# Reading a minibinder interface on a transglutaminase-like domain

The surface this binder covers is built around a group of β-strands, with a neighbouring patch formed by helix and loop residues. It offers exposed backbone, aliphatic and aromatic side chains, and several charges. It belongs to our target, a transglutaminase-like domain-containing protein from Gammaproteobacteria.

Target sequence: MSVWHDALEIGLLPLEETGLYCDGMTYVISHLLRKGGIPHRSYIGYVKDEKHGDLVVPHCWVKLEGDGDWVIDLRLRTWLGDDDEVPHGVFQLAGWSRFTYRGQSMAGIDLDEEAVEAMTDGKLSHVKVHR

The binder is a 67-residue miniprotein with a short strand followed by three helices.

Starting sequence: PNFWTLNRKQAIELAGVLADAKDYKDFKEYLKSTSAKGVDLSFETFYILKELAKVDKKEREARAANN

The predicted pose of the binder on its target:
Amino acid sequence: MSVWHDALEIGLLPLEETGLYCDGMTYVISHLLRKGGIPHRSYIGYVKDEKHGDLVVPHCWVKLEGDGDWVIDLRLRTWLGDDDEVPHGVFQLAGWSRFTYRGQSMAGIDLDEEAVEAMTDGKLSHVKVHR
Amino acid sequence: PNFWTLNRKQAIELAGVLADAKDYKDFKEYLKSTSAKGVDLSFETFYILKELAKVDKKEREARAANN
Repeated sequence: MSVWHDALEIGLLPLEETGLYCDGMTYVISHLLRKGGIPHRSYIGYVKDEKHGDLVVPHCWVKLEGDGDWVIDLRLRTWLGDDDEVPHGVFQLAGWSRFTYRGQSMAGIDLDEEAVEAMTDGKLSHVKVHR
Repeated sequence: PNFWTLNRKQAIELAGVLADAKDYKDFKEYLKSTSAKGVDLSFETFYILKELAKVDKKEREARAANN
């Protein structure tokens, strides 16, 4: 995990304190990345736990454009448990062979800053995304 | 929107119905006879997941044909 990706994760973690589900979380993260000029795509699909056969459906996440297969997901543990073996944060999917993410890119929603503030219940000031 | 965590049996049956159903109405009807009958997908989410399930099915069939 690079210094840049670690910093991105740290900057986004305050969003954990919101009441957003994976879809709203994905929209807010995408908004912040777009504002920061960070190329990415949002996805909807499902996640399989290949060890236990469990399926989380539907699920939404973000992938960074470019090399490394970097995923941002702050909400998988909501369904599969708060467990170090379940991926969380900003991570390379190749490091998590137990879990299979299958999805299609989805259209973004244009959120203005007022909408993002409402969705994050005033916690946005603690979030930092920087190129 | 509704989110679901399914066990192995439910997941397999849902994937089968998604891949094989001809349309949303067919999906809702066929699902009733499975262990995943409690799952309620929107029209849009159904078609997204159907395409993913069709790809997964083709991949499984290709692997079986190679073995």

Each round compares one binder substitution with the incumbent, the best design up to that point. All structures and changes in binding described here are computational predictions, not experimental observations.

## Round 1: tyrosine in place of Phe3

With tyrosine in place of Phe3, binding is predicted to be reduced. This binder loop residue rests against the target's Tyr21, Cys22, Asp23, Pro58 and Trp79. Tyrosine keeps most of that contact, but trades packing against Asp23 for a hydrogen bond to it. The bond may not repay the cost of stripping water from the hydroxyl.

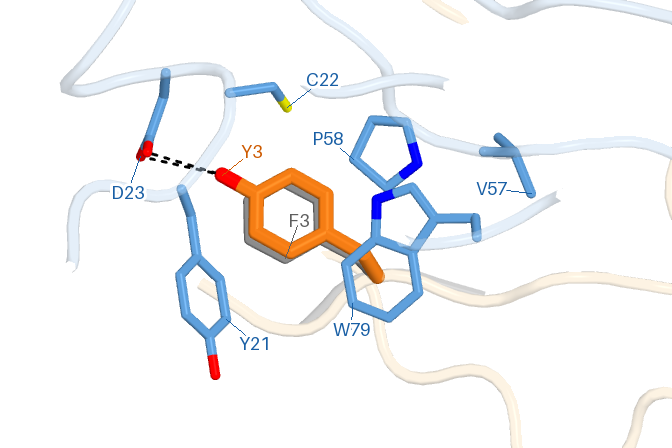
Tyrosine (orange) in place of Phe3 (gray), with target residues including Tyr21, Asp23 and Trp79 in blue. Only one of the repeated predictions is pictured each time, with dashes for its possible hydrogen bonds; some don't hold up in repeat predictions, and the text doesn't count them.

## Round 2: glutamate in place of Leu14

As far as predicted binding goes, glutamate in place of Leu14 is severely detrimental. The leucine, in the binder's first helix, only grazes the target's Leu55 and Val57. The variant has no reliable bound structure, so we can only infer that a charge is poorly tolerated beside these nonpolar residues, or that leucine supports the binder's fold.

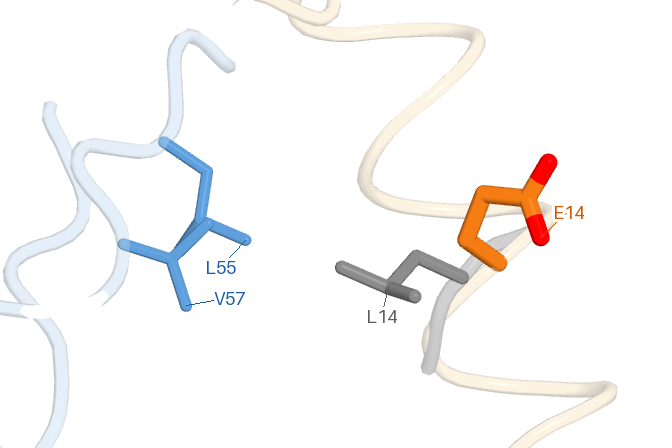
Glutamate in place of Leu14, superimposed on the incumbent's pose, with target Leu55 and Val57.

## Round 3: valine in place of Trp4

With valine in place of Trp4, the complex is expected to form far less readily. This position on the binder's strand keeps its backbone hydrogen bond to the target's Val57 but stops packing against it. New contacts elsewhere, including a hydrogen bond from binder Thr5 to the backbone of target Trp79, do not compensate. Valine favors strands, but may be too small here.

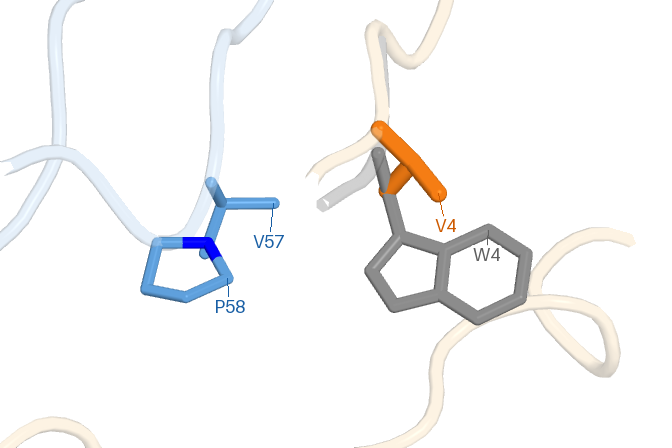
Valine in place of Trp4, with target Val57 and Pro58.

## Round 4: tyrosine in place of Trp4

The variant with tyrosine in place of Trp4 is predicted to perform better than the incumbent. Like valine, tyrosine keeps the backbone bond to the target's Val57 and loses the packing, so these contacts do not explain the gain. A plausible reading is that the position prefers an aromatic ring, with tyrosine the better fit. This variant becomes the incumbent.

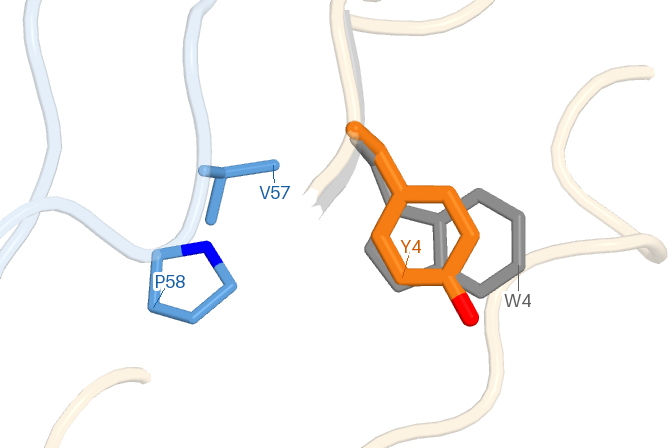
Tyrosine in place of Trp4, with target Val57 and Pro58.

## Round 5: alanine in place of Ile48

The thing to know about alanine in place of Ile48 is that it weakens the modelled interaction. From the binder's third helix, isoleucine lies against the target's Ile44 and Gln104, which alanine's methyl group can hardly reach. Lost packing is the likely cause, although binder Arg8 also comes close to the similarly charged target Lys48.

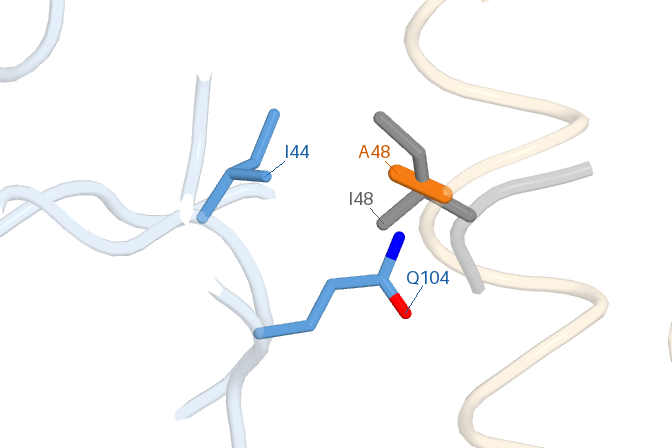
Alanine in place of Ile48, with target Ile44 and Gln104.

## Round 6: isoleucine in place of Arg8

Our model suggests that isoleucine in place of Arg8 hinders recognition of the target. In the binder's first helix, arginine touches the target's Gly53 and hydrogen-bonds to the backbone of its His52. Isoleucine preserves the Gly53 contact, but its side chain cannot donate a hydrogen bond, which probably accounts for the decline.

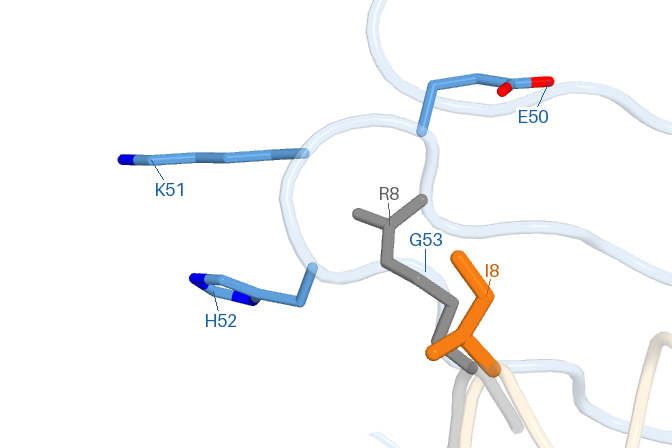
Isoleucine in place of Arg8, with target Lys51, His52 and Gly53.

## Round 7: threonine in place of Leu6

With threonine in place of Leu6, predicted binding is greatly reduced. Leu6, on the binder's strand, pairs backbone to backbone with the target's Leu55 and nestles against both Leu55 and Val57. The variant cannot be placed on the target with confidence. Shorter and more polar, threonine presumably fails to cover this hydrophobic pair.

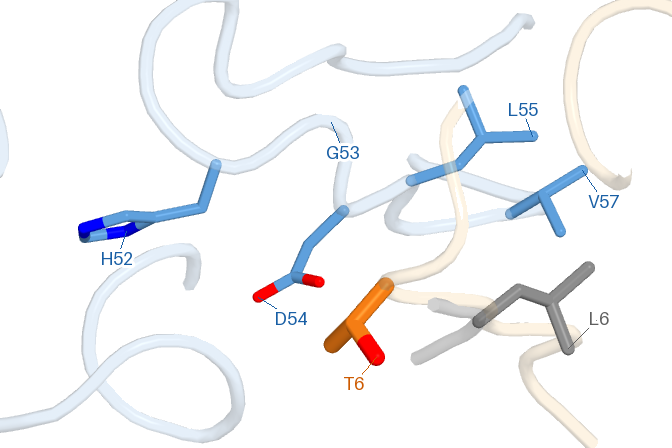
Threonine in place of Leu6, superimposed on the incumbent's pose, with target residues including Leu55 and Val57.

## Round 8: leucine in place of Ala15

For computed binding, leucine in place of Ala15 is strongly beneficial. Alanine, in the binder's first helix, makes no lasting contact, whereas leucine reaches the target's Tyr46 and Leu55. It probably fills a gap and buries more nonpolar surface. Elsewhere, binder Leu14 settles against target Val57, and hydrogen bonds involving backbone atoms link binder Arg8 to target Lys51 and binder Leu52 to target Tyr46. Leu15 joins Tyr4 in the incumbent.

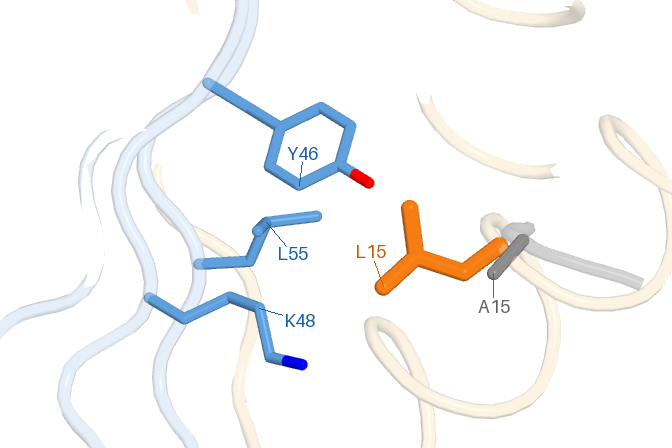
Leucine in place of Ala15, with target Tyr46, Lys48 and Leu55.

## Round 9: valine in place of Tyr4

With valine in place of Tyr4, the complex is expected to form less readily. In this incumbent, tyrosine does lean on the target's Val57, and valine retains only the backbone hydrogen bond. Valine has now fallen short of both tryptophan and tyrosine, supporting the inference that this strand position prefers a ring.

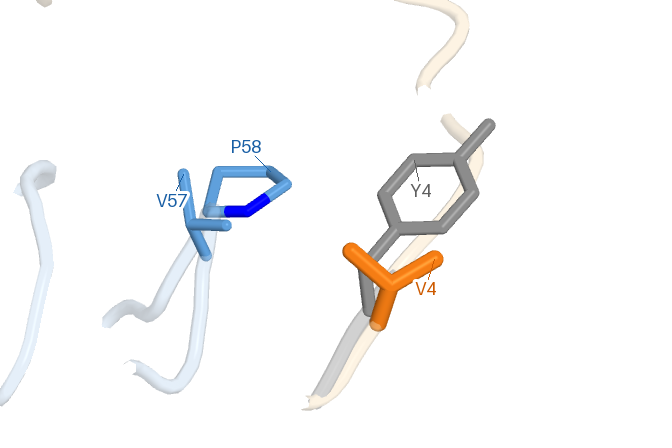
Valine in place of Tyr4, with target Val57 and Pro58.

## Round 10: aspartate in place of Gly16

The variant with aspartate in place of Gly16 is predicted to perform on par with the incumbent. Although next to Leu15 in the binder's first helix, neither residue engages the target consistently. Successive helix residues point about 100 degrees apart, so neighbours can have very different roles. The incumbent keeps glycine.

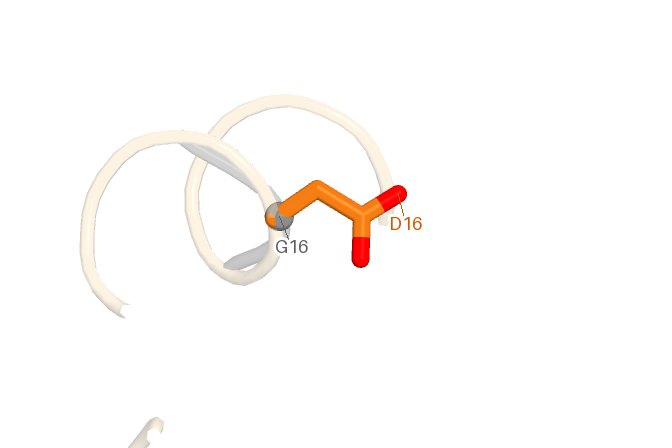
Aspartate in place of Gly16, with no target residue near enough to show.

## Round 11: glutamate in place of Phe43

Glutamate in place of Phe43 leaves the modelled interaction essentially alone. Neither side chain at this third-helix position holds a contact with the target, which may be why so drastic a change is tolerated. Binder Arg60 no longer sits near the positive charge of target Lys48, without evident benefit. Phenylalanine stays.

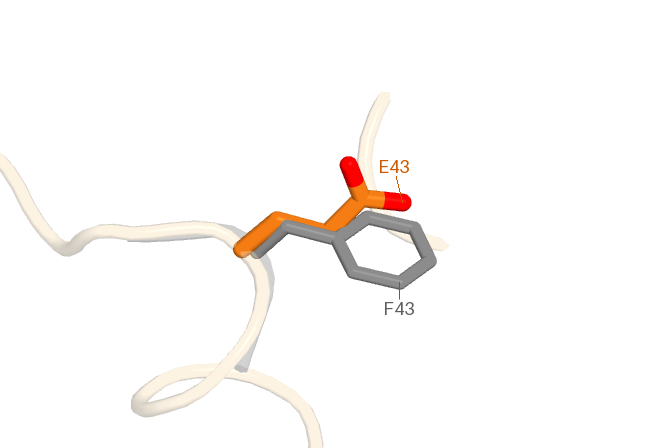
Glutamate in place of Phe43, with no target residue near enough to show.

## Round 12: serine in place of Ala11

Our model suggests that serine in place of Ala11 has little effect on recognition. Both small side chains fit between the binder's first helix and the target's Leu55, and serine adds hydrogen bonds to the target backbone at Gly53 and Leu55. These may simply replace bonds to water, giving no net gain. Alanine is retained.

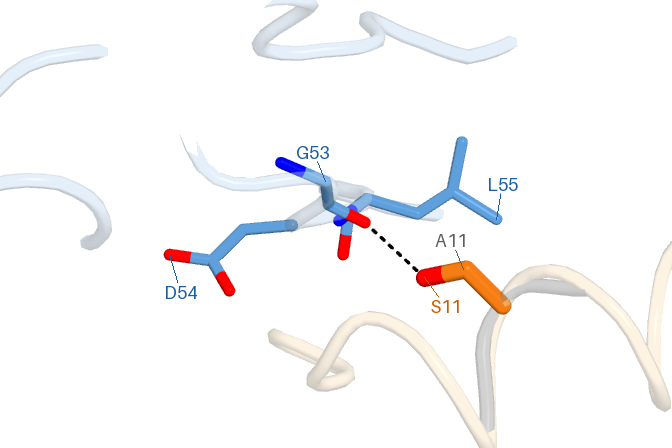
Serine in place of Ala11, with target Gly53, Asp54 and Leu55.

## Round 13: methionine in place of Tyr30

With methionine in place of Tyr30, binding is predicted to be maintained. The position lies in the binder's second helix and has no persistent target contact before or after, so there is apparently little to gain or lose. The substitution is not carried forward.

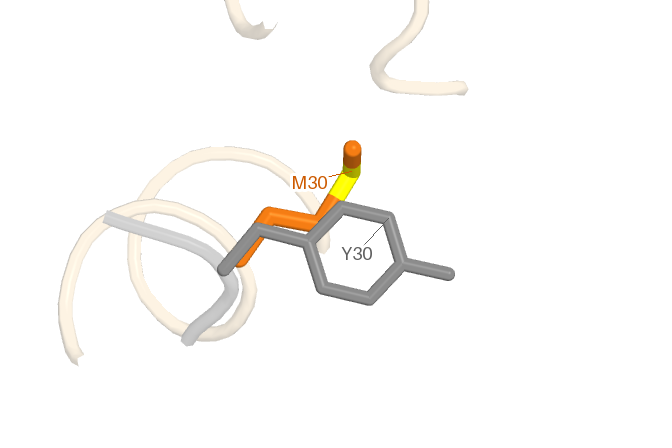
Methionine in place of Tyr30, with no target residue near enough to show.

## Round 14: aspartate in place of Asn7

As far as predicted binding goes, aspartate in place of Asn7 is neutral. Either residue in this binder loop merely brushes the target's Gly53 and Asp54, perhaps too lightly for the new charge to matter. Binder Tyr4 loses its packing against target Val57, again suggesting that this contact alone does not explain tyrosine's value. Asparagine stays.

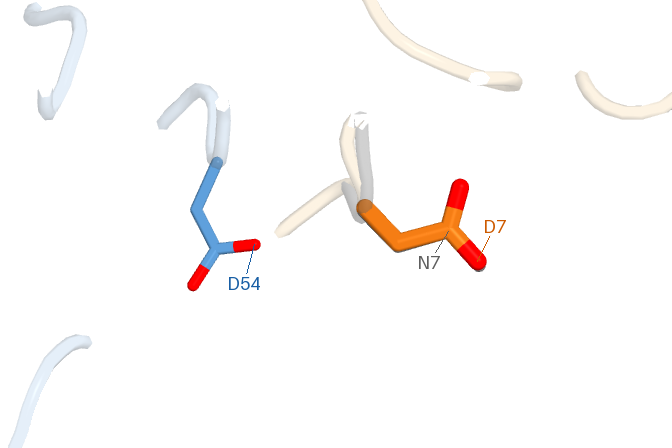
Aspartate in place of Asn7, with target Asp54.

## Round 15: aspartate in place of Glu59

With aspartate in place of Glu59, the complex is expected to form about as readily. Both acids make a salt bridge from the binder's third helix to the target's Arg102, whose long, flexible side chain can presumably accommodate a shorter partner. The incumbent keeps glutamate.

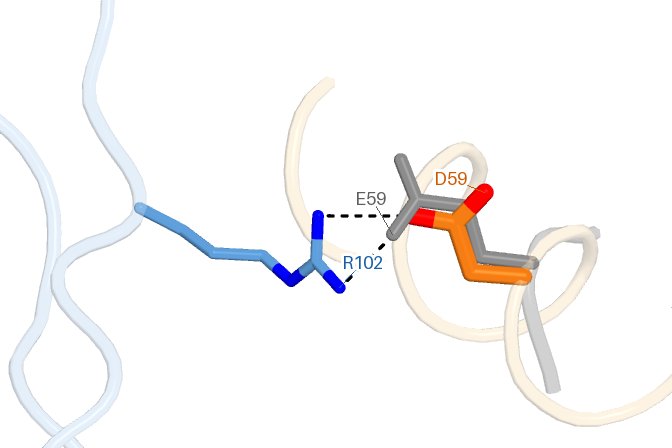
Aspartate in place of Glu59, with target Arg102.

## Round 16: glutamate in place of Leu6

The variant with glutamate in place of Leu6 is predicted to perform far worse than the incumbent. This strand position loses both its backbone bond to the target's Leu55 and its packing against Leu55 and Val57. The disturbance spreads: binder Phe3 leaves target Tyr21, Cys22 and Trp79, while binder Tyr4 moves onto Trp79. Together with the threonine result, this suggests that a hydrophobic side chain here anchors the strand.

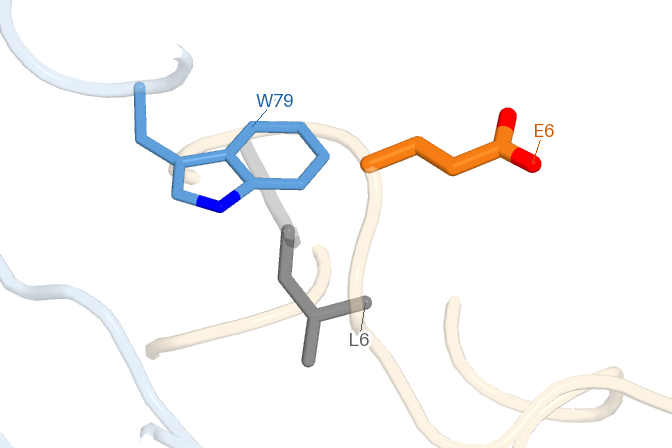
Glutamate in place of Leu6, with the incumbent superimposed on the variant's pose and target Trp79 shown.

## Round 17: arginine in place of Phe3

The point about arginine in place of Phe3 is that it weakens the computed interaction. From the binder's loop, arginine forms a salt bridge with the target's Asp23 and still touches Cys22 and Trp79, but gives up Tyr21 and Pro58. As with tyrosine, a polar link to Asp23 seems a poor exchange for a wholly nonpolar ring.

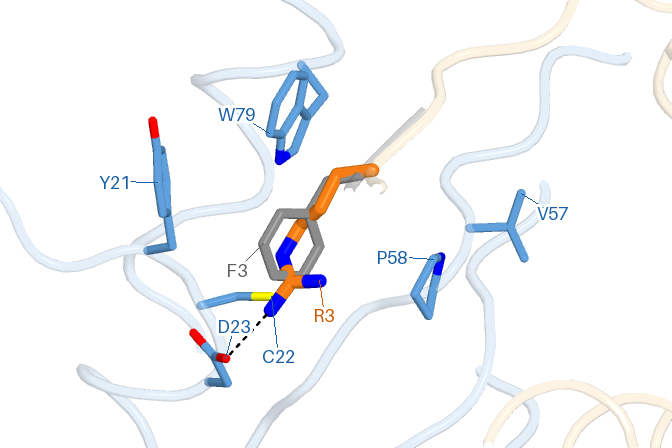
Arginine in place of Phe3, with target residues including Tyr21, Asp23, Pro58 and Trp79.

## Round 18: isoleucine in place of Asp56

Our model suggests that isoleucine in place of Asp56 severely hinders recognition. From the binder's third helix, aspartate hydrogen-bonds to the target's Tyr46 and forms salt bridges with its Lys48 and Arg102. The variant yields no trustworthy bound arrangement, but a hydrocarbon side chain can make none of these bonds, and their loss is the likely cause.

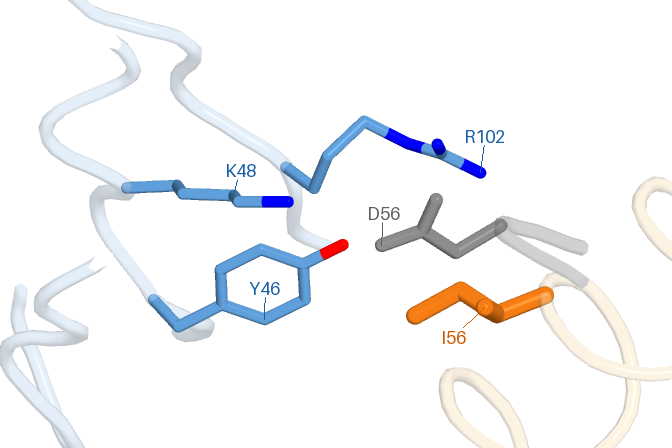
Isoleucine in place of Asp56, with target Tyr46, Lys48 and Arg102.

## What this target wants from a binder

The best design is the incumbent from round 8, with tyrosine in place of Trp4 and leucine in place of Ala15. It is predicted to bind far better than the start, and its interface is modelled with confidence.

Final sequence: PNFYTLNRKQAIELLGVLADAKDYKDFKEYLKSTSAKGVDLSFETFYILKELAKVDKKEREARAANN

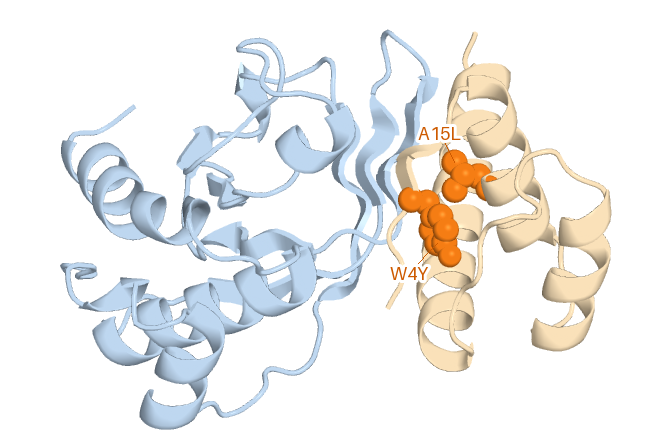
The final complex, with the target pale blue, the binder pale orange, and the substituted Tyr4 and Leu15 as orange spheres.

The predictions favor a binder strand paired with the target's backbone at Leu55 and Val57. It does best with an aromatic residue at position 4, preferably tyrosine, and leucine at 6, preceded by phenylalanine at 3 in the patch around target Trp79.

In the binder's first helix, they favor arginine at 8 for hydrogen bonds to the target backbone, a small residue at 11, and leucines at 14 and 15 to cover target Val57, Leu55 and Tyr46. In the third helix, they favor isoleucine's bulk at 48, aspartate at 56 facing target Lys48 and Arg102, and either acid at 59. Binder Thr45, Leu49 and Leu52 also line the interface, but their preferences are untested.

The predictions argue most strongly against polar or charged residues at binder position 6, an acid at 14, valine at 4, and a hydrophobic replacement for Asp56. The substitutions at peripheral positions 7, 16, 30 and 43 change little, as does serine at 11 despite its added hydrogen bonds. On this surface, the modelled advantage lies in extending nonpolar contact while preserving the polar bonds already present.